An arginine, with its long greasy stem and positively charged tip, stands on a helix of 6-carboxytetrahydropterin synthase from a Euryarchaeota archaeon. The surface around it is the target of a 63-residue minibinder. The structures and effects on binding that follow are a model's plausible estimates, and none has been measured.

Target sequence: MLYRVAVRRDLIAQHFLEVPGPEGAVHSHSYVVELEFAGEELDDKGFLVDLDLMTEALVGTLERLRDNVLNELPAFRERLPSAENLARTIWEMIVPLLDTPAAMEATVTVWESGEARASYQREIGR

Starting binder: RIKELLDALDPEEREMALEIMEEIKDPNTPEAREIFERAKEKNRKNKGFAYVAFVLKQIFGWR

Modelled complex:
């Protein structure tokens, strides 16, 4: 059985994908981004990960992305900003920087609409 | 560890972080929190500063 904690925030940014049709032109997206940790045990204060820490990490990360054309950011120079790659990039900006001794895995989920999402999930290194 | 955290920042962000670290010197003092809060207010309109602040808290070991 795993404990899970998550925080979510909205992100509005722009991107284009290299495909025919409307997705190939610059367009705005309203995303919902969720950061989640999972683990089997809690720390001495009863936390898996501090929710305020998670919120600060997510807010700070999304402010780097907000209101930009994602394709023009260094993080997407070699990686098109699909929902999948956005989830991976956000994970890479946050999870390695946090000290989360009780957490075993982290997941970033990007909802590109109320109906569609992509996730990037990895086990946390020791 | 500090080097790894600083390497997460782009050059402009890293410069901001290093300036604050030099001003604070010892994160385990009451003055360090005051300096940090002034830096947050000074940069409240800088979109990149929220991530810098997050990274600095990891460097200082603050919750």
């Amino acid at each position: 059985m795993l404990y899970r904690v998550a925080v979510r925030r909205d992100l509005i940014a722009q991107h284009f994908l290299e495909v025919p049709g409307p997705e190939g032109a610059v367009h705005s997206h309203s995303y919902v981004v969720e950061l989640e940790f999972a683990g089997e045990e809690l720390d001495d204060k009863g936390f898996l990960v501090d929710l305020d820490l998670m919120t600060e990490a997510l807010v700070g990360t999304l402010e780097r992305l907000r209101d930009n054309v994602l394709n023009e950011l260094p993080a997407f120079r070699e990686r098109l900003p699909s929902a999948e790659n956005l989830a991976r990039t956000i994970w890479e900006m946050i999870v390695p920087l946090l000290d989360t001794p009780a957490a075993m895995e982290a997941t970033v989920t990007v909802w590109e609409s109320g109906e569609a999402r992509a996730s990037y999930q990895r086990e946390i290194g020791r | 560890r500090i080097k790894e955290l600083l390497d997460a920042l782009d050059p402009e962000e890293r410069e901001m972080a290093l300036e604050i670290m030099e001003e604070i010197k010892d994160p385990n003092t009451p003055e360090a929190r005051e300096i940090f809060e002034r830096a947050k207010e000074k940069n409240r309109k800088n979109k990149g500063f929220a991530y810098v602040a997050f990274v600095l808290k990891q460097i200082f070991g603050w919750r």

That arginine is the target's Arg64, and it forms a salt bridge with the binder's Glu13. The binder's fourth helix lies alongside, supplying Ala50, Tyr51, Phe54 and Lys57, while Leu5 and Ala8 of its first helix rest against the target's Leu97. Every change below is made in the binder. Each mutant is built from and compared with the reference, the best design so far, which at first is the starting binder.

Does changing phenylalanine 54 to tryptophan and lysine 57 to alanine improve predicted binding?

Result: No, it is a regression. In the reference, Phe54 nestles against the target's Ala57, Leu97 and Leu98, and Lys57 forms a salt bridge with the target's Glu56. The mutant cannot be placed reliably. The larger ring may fit badly, or the lost charge may matter, and this pair cannot tell us which.

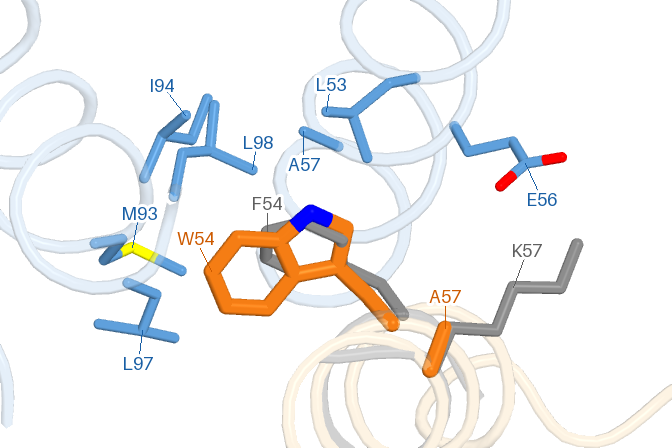
Phenylalanine 54 to tryptophan and lysine 57 to alanine, laid onto the reference pose, with old side chains gray, new ones orange and target residues, including Glu56, Ala57 and Leu97, blue. Throughout, dashed lines are the polar contacts of just the one model drawn; some don't hold up in repeat predictions, and the text doesn't count them.

If the binder carried glutamate 13 to glutamine and glutamine 58 to histidine, would its predicted binding get stronger?

Result: No, it would weaken greatly. Neutralizing Glu13 on the second helix removes the charge that pairs with the target's Arg64, whereas Gln58 on the fourth only grazes the target's Leu53, Leu97 and Leu98. No dependable complex emerges. The salt bridge is a natural suspect, but neither change is tested alone.

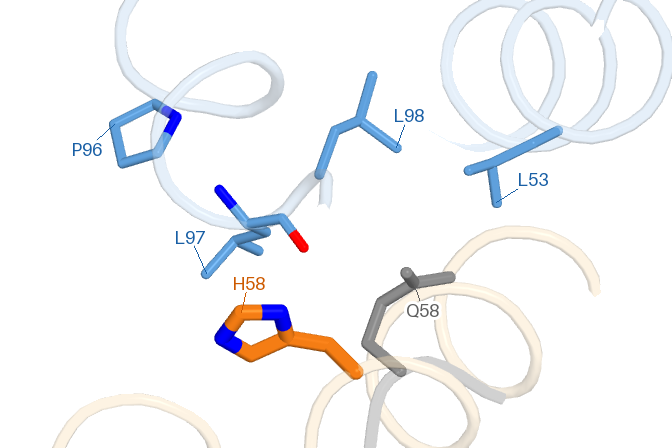
Glutamine 58 to histidine, beside the target's Leu53, Pro96, Leu97 and Leu98.

With lysine 47 to methionine and glutamine 58 to asparagine, does the binder gain or lose predicted affinity?

Result: It loses affinity. Lys47, in a binder loop, hydrogen-bonds to the backbone of the target's Arg66, and a methionine side chain has no donor to offer. Asparagine also shortens the reach of position 58. The binding mode becomes uncertain, and either change could be responsible.

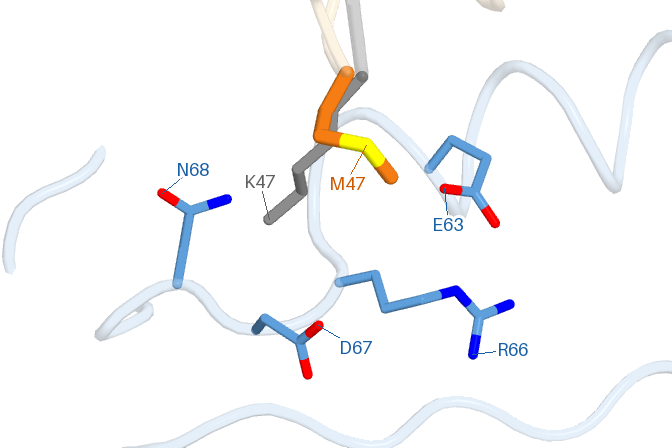
Lysine 47 to methionine, near the target's Glu63, Arg66, Asp67 and Asn68.

Is it true that glutamine 58 to glycine would impair predicted recognition of the target?

Result: True, recognition would be impaired, and the model settles on no clear arrangement. Gln58 makes so little contact that its loss hardly explains this. Glycine's flexibility may instead loosen the helix that carries Tyr51 and Phe54.

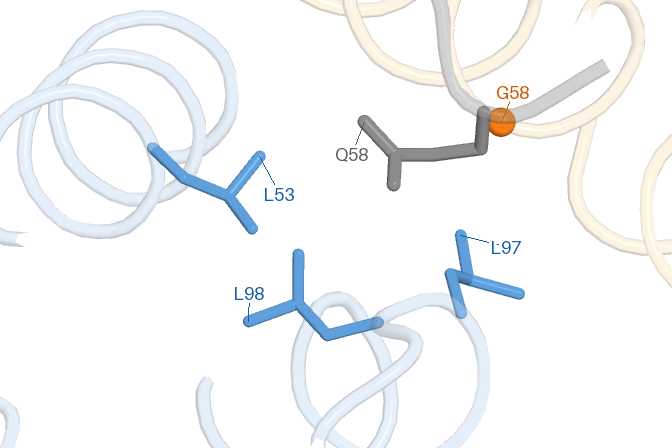
Glutamine 58 to glycine, opposite the target's Leu53, Leu97 and Leu98.

Do arginine 1 to leucine and phenylalanine 54 to leucine together improve computed binding?

Result: No, binding regresses, with no trustworthy placement. The binder's Arg1 hydrogen-bonds to the backbone of the target's Pro96 and Leu97, which a leucine side chain cannot do. At 54, leucine stays hydrophobic but offers less surface than the ring. Both losses could contribute.

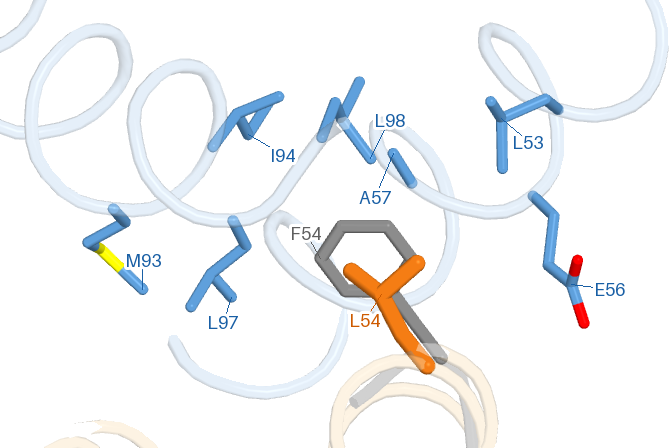
Phenylalanine 54 to leucine, among the target's Ala57, Leu97 and Leu98.

With phenylalanine 54 to alanine alone, would we expect stronger binding?

Result: No, it would be far weaker. Only a methyl group remains where the ring covers the target's Ala57, Leu97 and Leu98, and the binder has no well-defined seat. Since nothing else changes, we can infer that filling this hydrophobic patch is central to the interface.

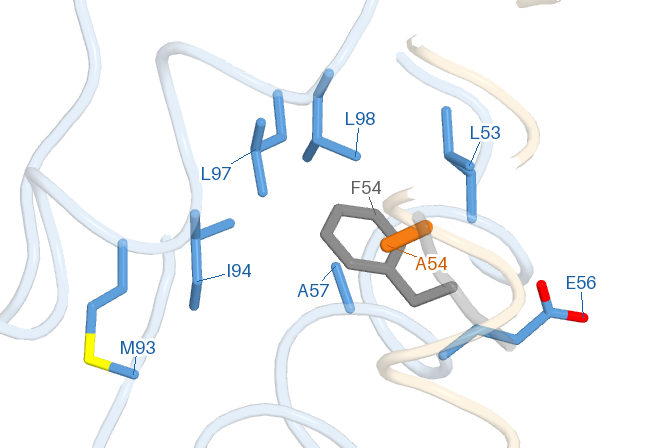
Phenylalanine 54 to alanine, facing the target's Ala57, Leu97 and Leu98.

Does the mutant with tyrosine 51 to phenylalanine and phenylalanine 54 to lysine gain or lose modelled affinity?

Result: It loses a great deal, and its position is unresolved. Tyr51 normally lies against the target's Gly60, Thr61, Arg64 and Met93 and hydrogen-bonds to the Met93 backbone. The mutant drops that hydroxyl and also brings a charge to the hydrophobic patch, where shedding water would presumably be costly.

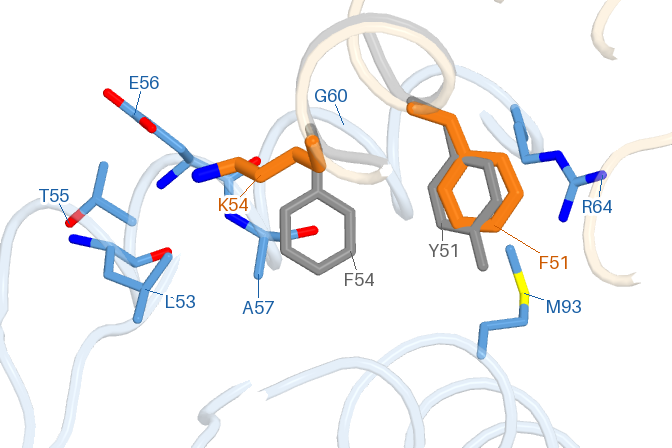
Tyrosine 51 to phenylalanine and phenylalanine 54 to lysine, laid onto the reference pose by the target's Ala57, Gly60, Arg64 and Met93.

Tyrosine 51 to phenylalanine by itself would impair predicted recognition: true or false?

Result: False; recognition stays about steady, and the reference stands. Phe51 keeps the target's Gly60, Thr61 and Arg64, gives up Met93 along with the hydrogen bond, and picks up Leu97. The ring seems to matter more than its hydroxyl, which points to Lys54 as the main trouble in the previous mutant.

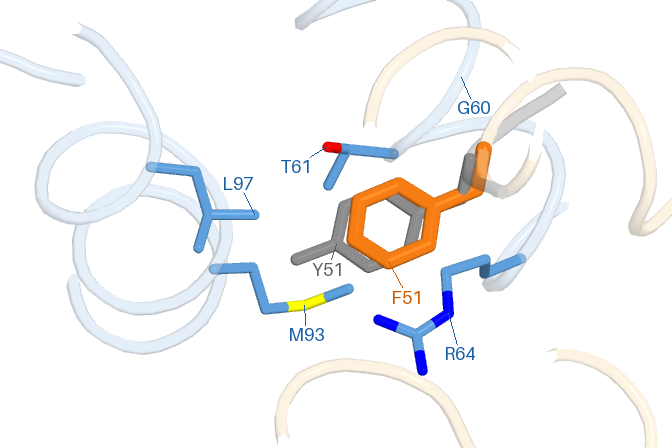
Tyrosine 51 to phenylalanine, with the target's Gly60, Thr61, Arg64, Met93 and Leu97.

Is glutamine 58 to leucine an improvement in predicted binding?

Result: No; it is neither clearly better nor worse. Leu58 turns a glancing touch into real packing on the target's Leu97 and Leu98. However, the binder's Phe54 loses contact with Leu97, and Arg1 loses its hydrogen bond there. The gain and the losses may simply cancel.

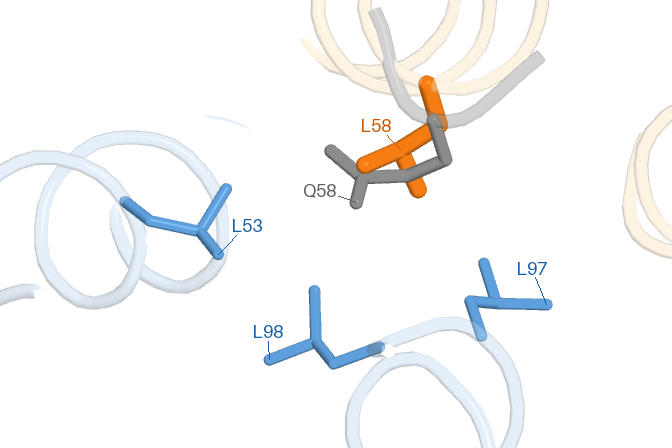
Glutamine 58 to leucine, beside the target's Leu53, Leu97 and Leu98.

If the binder carried leucine 5 to phenylalanine, would its computed binding get stronger?

Result: No, it would stay about the same. Either side chain leans from the first helix onto the target's Leu97, so the bigger ring finds no new partner. Meanwhile the binder's Arg1 lets go of the Leu97 backbone.

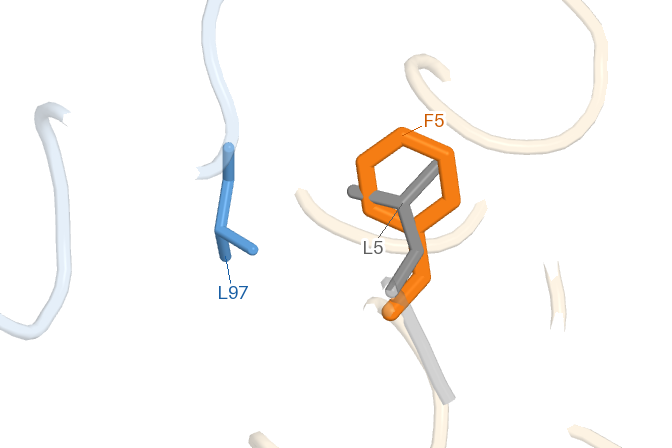
Leucine 5 to phenylalanine, next to the target's Leu97.

Do lysine 57 to tyrosine and glutamine 58 to valine raise or lower predicted affinity?

Result: Neither; affinity is roughly conserved, and the starting binder remains the reference. Tyr57 gives up the salt bridge but lies against the target's Leu53 and Glu56, while Val58 stays as peripheral as glutamine. The binder's Lys40 now pairs with Glu56, and Phe54 adds contact with the target's Glu56 and Ile94. These contacts may compensate for the missing lysine.

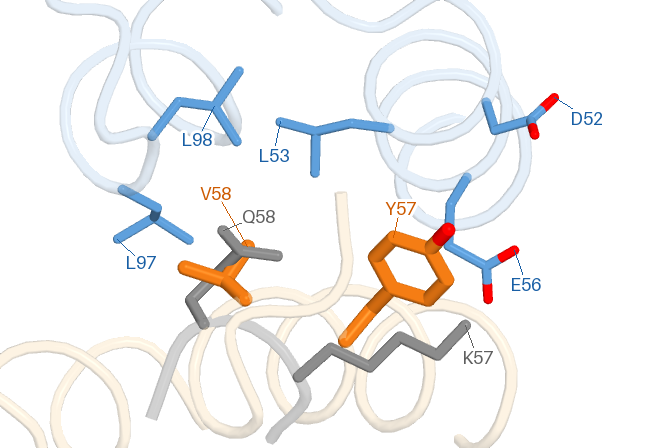
Lysine 57 to tyrosine and glutamine 58 to valine, near the target's Leu53, Glu56, Leu97 and Leu98.

Is it true that alanine 8 to glycine with tyrosine 51 to aspartate would impair modelled recognition?

Result: True, and severely, leaving no credible docking. Glycine removes the methyl group that meets the target's Leu97, and aspartate puts a short charged group where a ring lies over the target's Gly60 and Thr61. We cannot divide the blame from this mutant.

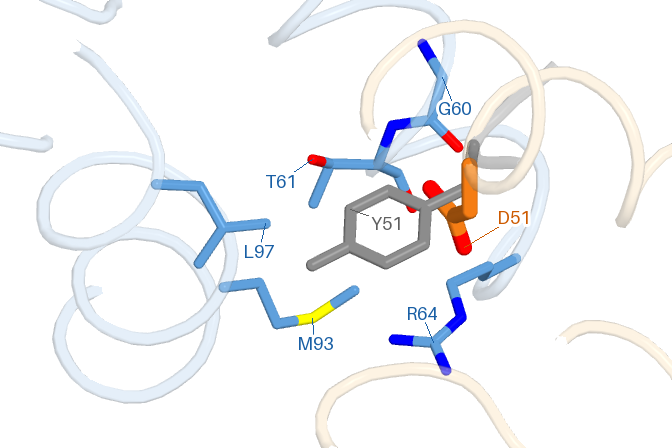
Tyrosine 51 to aspartate, laid onto the reference pose by the target's Gly60, Thr61, Arg64 and Met93.

Does arginine 1 to valine with phenylalanine 54 to tyrosine improve predicted binding?

Result: No, it is a large regression, and the model cannot position the binder with assurance. Valine's side chain cannot hydrogen-bond to the target's Pro96 and Leu97 as arginine can. Tyrosine keeps the ring but carries a hydroxyl toward the target's leucines, possibly without a partner. Their separate effects are unknown.

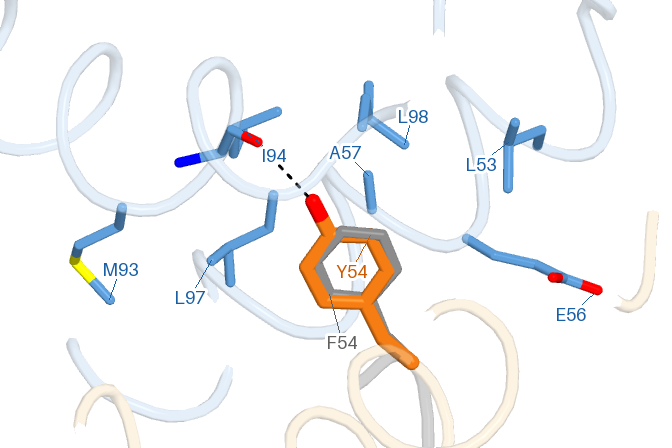
Phenylalanine 54 to tyrosine, among the target's Ala57, Ile94, Leu97 and Leu98.

Would phenylalanine 54 to aspartate be expected to strengthen binding?

Result: No, it would weaken sharply, with no convincing complex. Aspartate cannot replace the ring's packing on the target's Ala57, Leu97 and Leu98. Its negative charge would also sit near the target's Glu56, probably adding repulsion to the cost of burial.

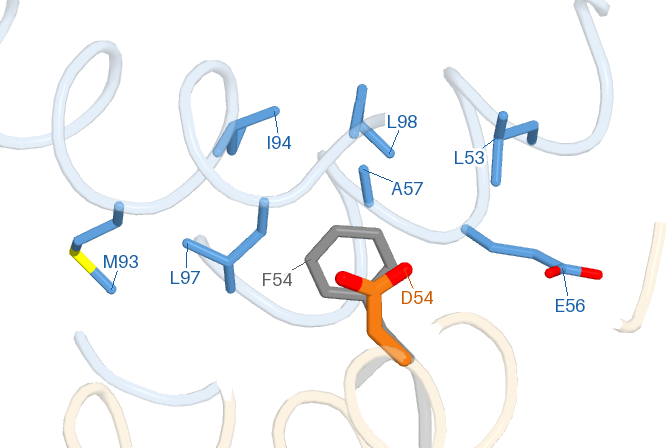
Phenylalanine 54 to aspartate, laid onto the reference pose by the target's Glu56, Ala57, Leu97 and Leu98.

Does tyrosine 51 to glutamate gain or lose computed affinity?

Result: It loses heavily, and the binder's placement is in doubt. We might imagine glutamate pairing with the target's Arg64, but the ring it replaces also covers the target's Gly60, Thr61 and Met93. Since phenylalanine is tolerated here, this spot appears to need a broad nonpolar face more than a complementary charge.

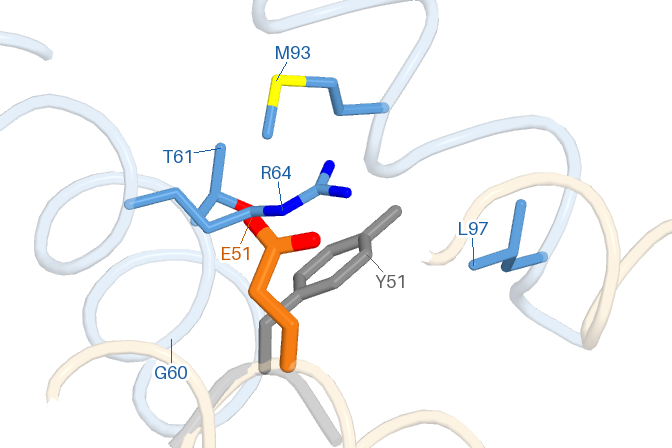
Tyrosine 51 to glutamate, laid onto the reference pose by the target's Gly60, Thr61, Arg64 and Met93.

Aspartate 10 to tryptophan would impair predicted recognition: true or false?

Result: False; recognition would improve greatly, and this mutant becomes the reference. Asp10, in the loop after the first helix, only brushes the target's Arg64. Trp10 lies against that arginine and reaches Leu73 and Pro74 in a target loop. Its broad ring suits both an arginine and nonpolar neighbors, and this added surface apparently outweighs the loss of Tyr51's packing on the target's Met93.

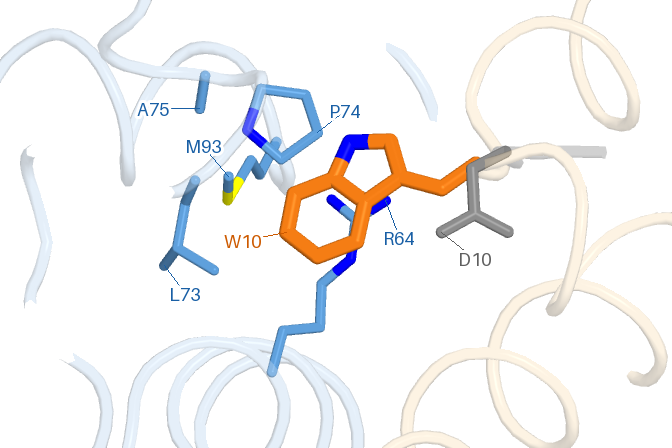
Aspartate 10 to tryptophan, with the target's Arg64, Leu73 and Pro74.

On this background, do isoleucine 20 to valine and phenylalanine 49 to methionine improve predicted binding?

Result: Yes, they do, and both join Trp10 in the new reference. The positions lie on the second and fourth helices, and neither holds a lasting contact with the target before or after. Tyr51 does regain its packing on the target's Met93. The helices may settle differently, but the contacts do not establish the cause or which change matters.

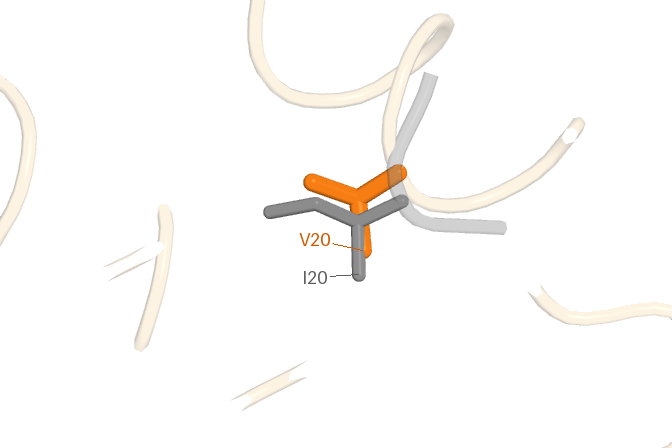
Isoleucine 20 to valine, with no target residue near enough to draw.

If the binder carried arginine 1 to histidine and tryptophan 10 to arginine, would its modelled binding get stronger?

Result: No, it would be much weaker. His1 does not keep the hydrogen bonds to the target's Pro96 and Leu97. Arg10 abandons the tryptophan's packing and brings a positive charge close to the target's Arg64. The binder's Ala50 also leaves the target's Glu63, though Lys57 gains packing on Glu56. Repulsion and lost contacts plausibly act together.

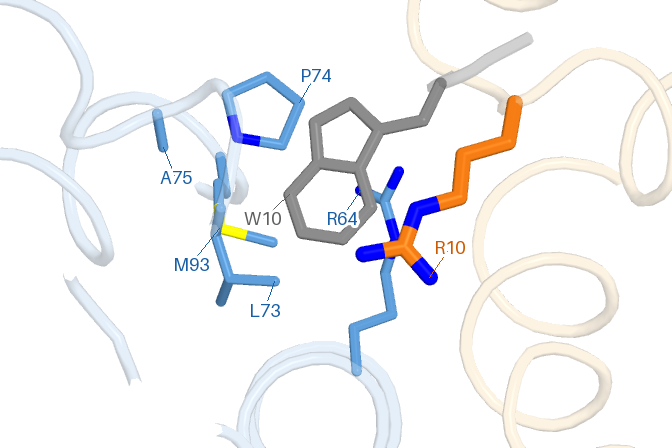
Tryptophan 10 to arginine, near the target's Arg64, Leu73 and Pro74.

Does phenylalanine 54 to glutamine gain or lose predicted affinity?

Result: It loses a great deal. Gln54 touches the target's Glu56 and Ala57 but neither Leu97 nor Leu98. The binder's Tyr51 and Val55 now pack on Leu97, and Gln58 hydrogen-bonds to its backbone, while Leu5 and Ala8 come away from it and Ala50 leaves the target's Glu63. The interface seems to shift without its ring, and the new contacts do not make up the difference.

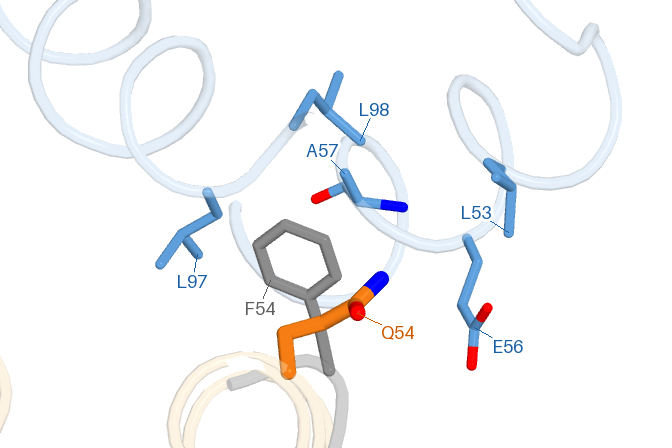
Phenylalanine 54 to glutamine, with the target's Glu56, Ala57, Leu97 and Leu98.

The best design overall therefore carries aspartate 10 to tryptophan, isoleucine 20 to valine and phenylalanine 49 to methionine. It is predicted to bind far better than the starting binder, and its interface is modelled with confidence.

Final binder: RIKELLDALWPEEREMALEVMEEIKDPNTPEAREIFERAKEKNRKNKGMAYVAFVLKQIFGWR

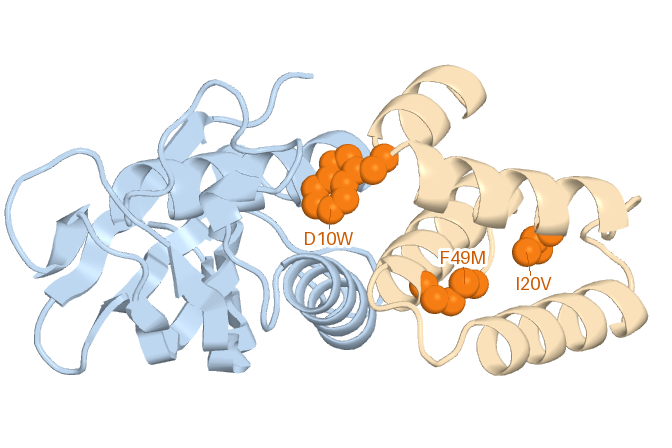
The final complex, with the target pale blue, the binder pale orange and side chains that differ from the start as orange spheres.

What does this target want from a binder? The predictions favor well-placed aromatic rings: phenylalanine at 54 on the target's Ala57, Leu97 and Leu98; tyrosine or phenylalanine at 51 over its Gly60, Thr61 and Arg64; and tryptophan at 10 against its Arg64, Leu73 and Pro74. Nonpolar side chains at 5 and 8 help enclose Leu97, and valine at 20 with methionine at 49 is favored as a pair.

Around these, the favored design keeps Arg1 and Lys47 hydrogen-bonded to the target's backbone and Glu13 paired with Arg64, although none is tested alone. Positions 57 and 58 allow some latitude, with little predicted gain. The predictions argue against small, polar or charged residues at 54, acids at 51, glycine at 58 and, less certainly, a positive charge at 10 beside the target's arginine.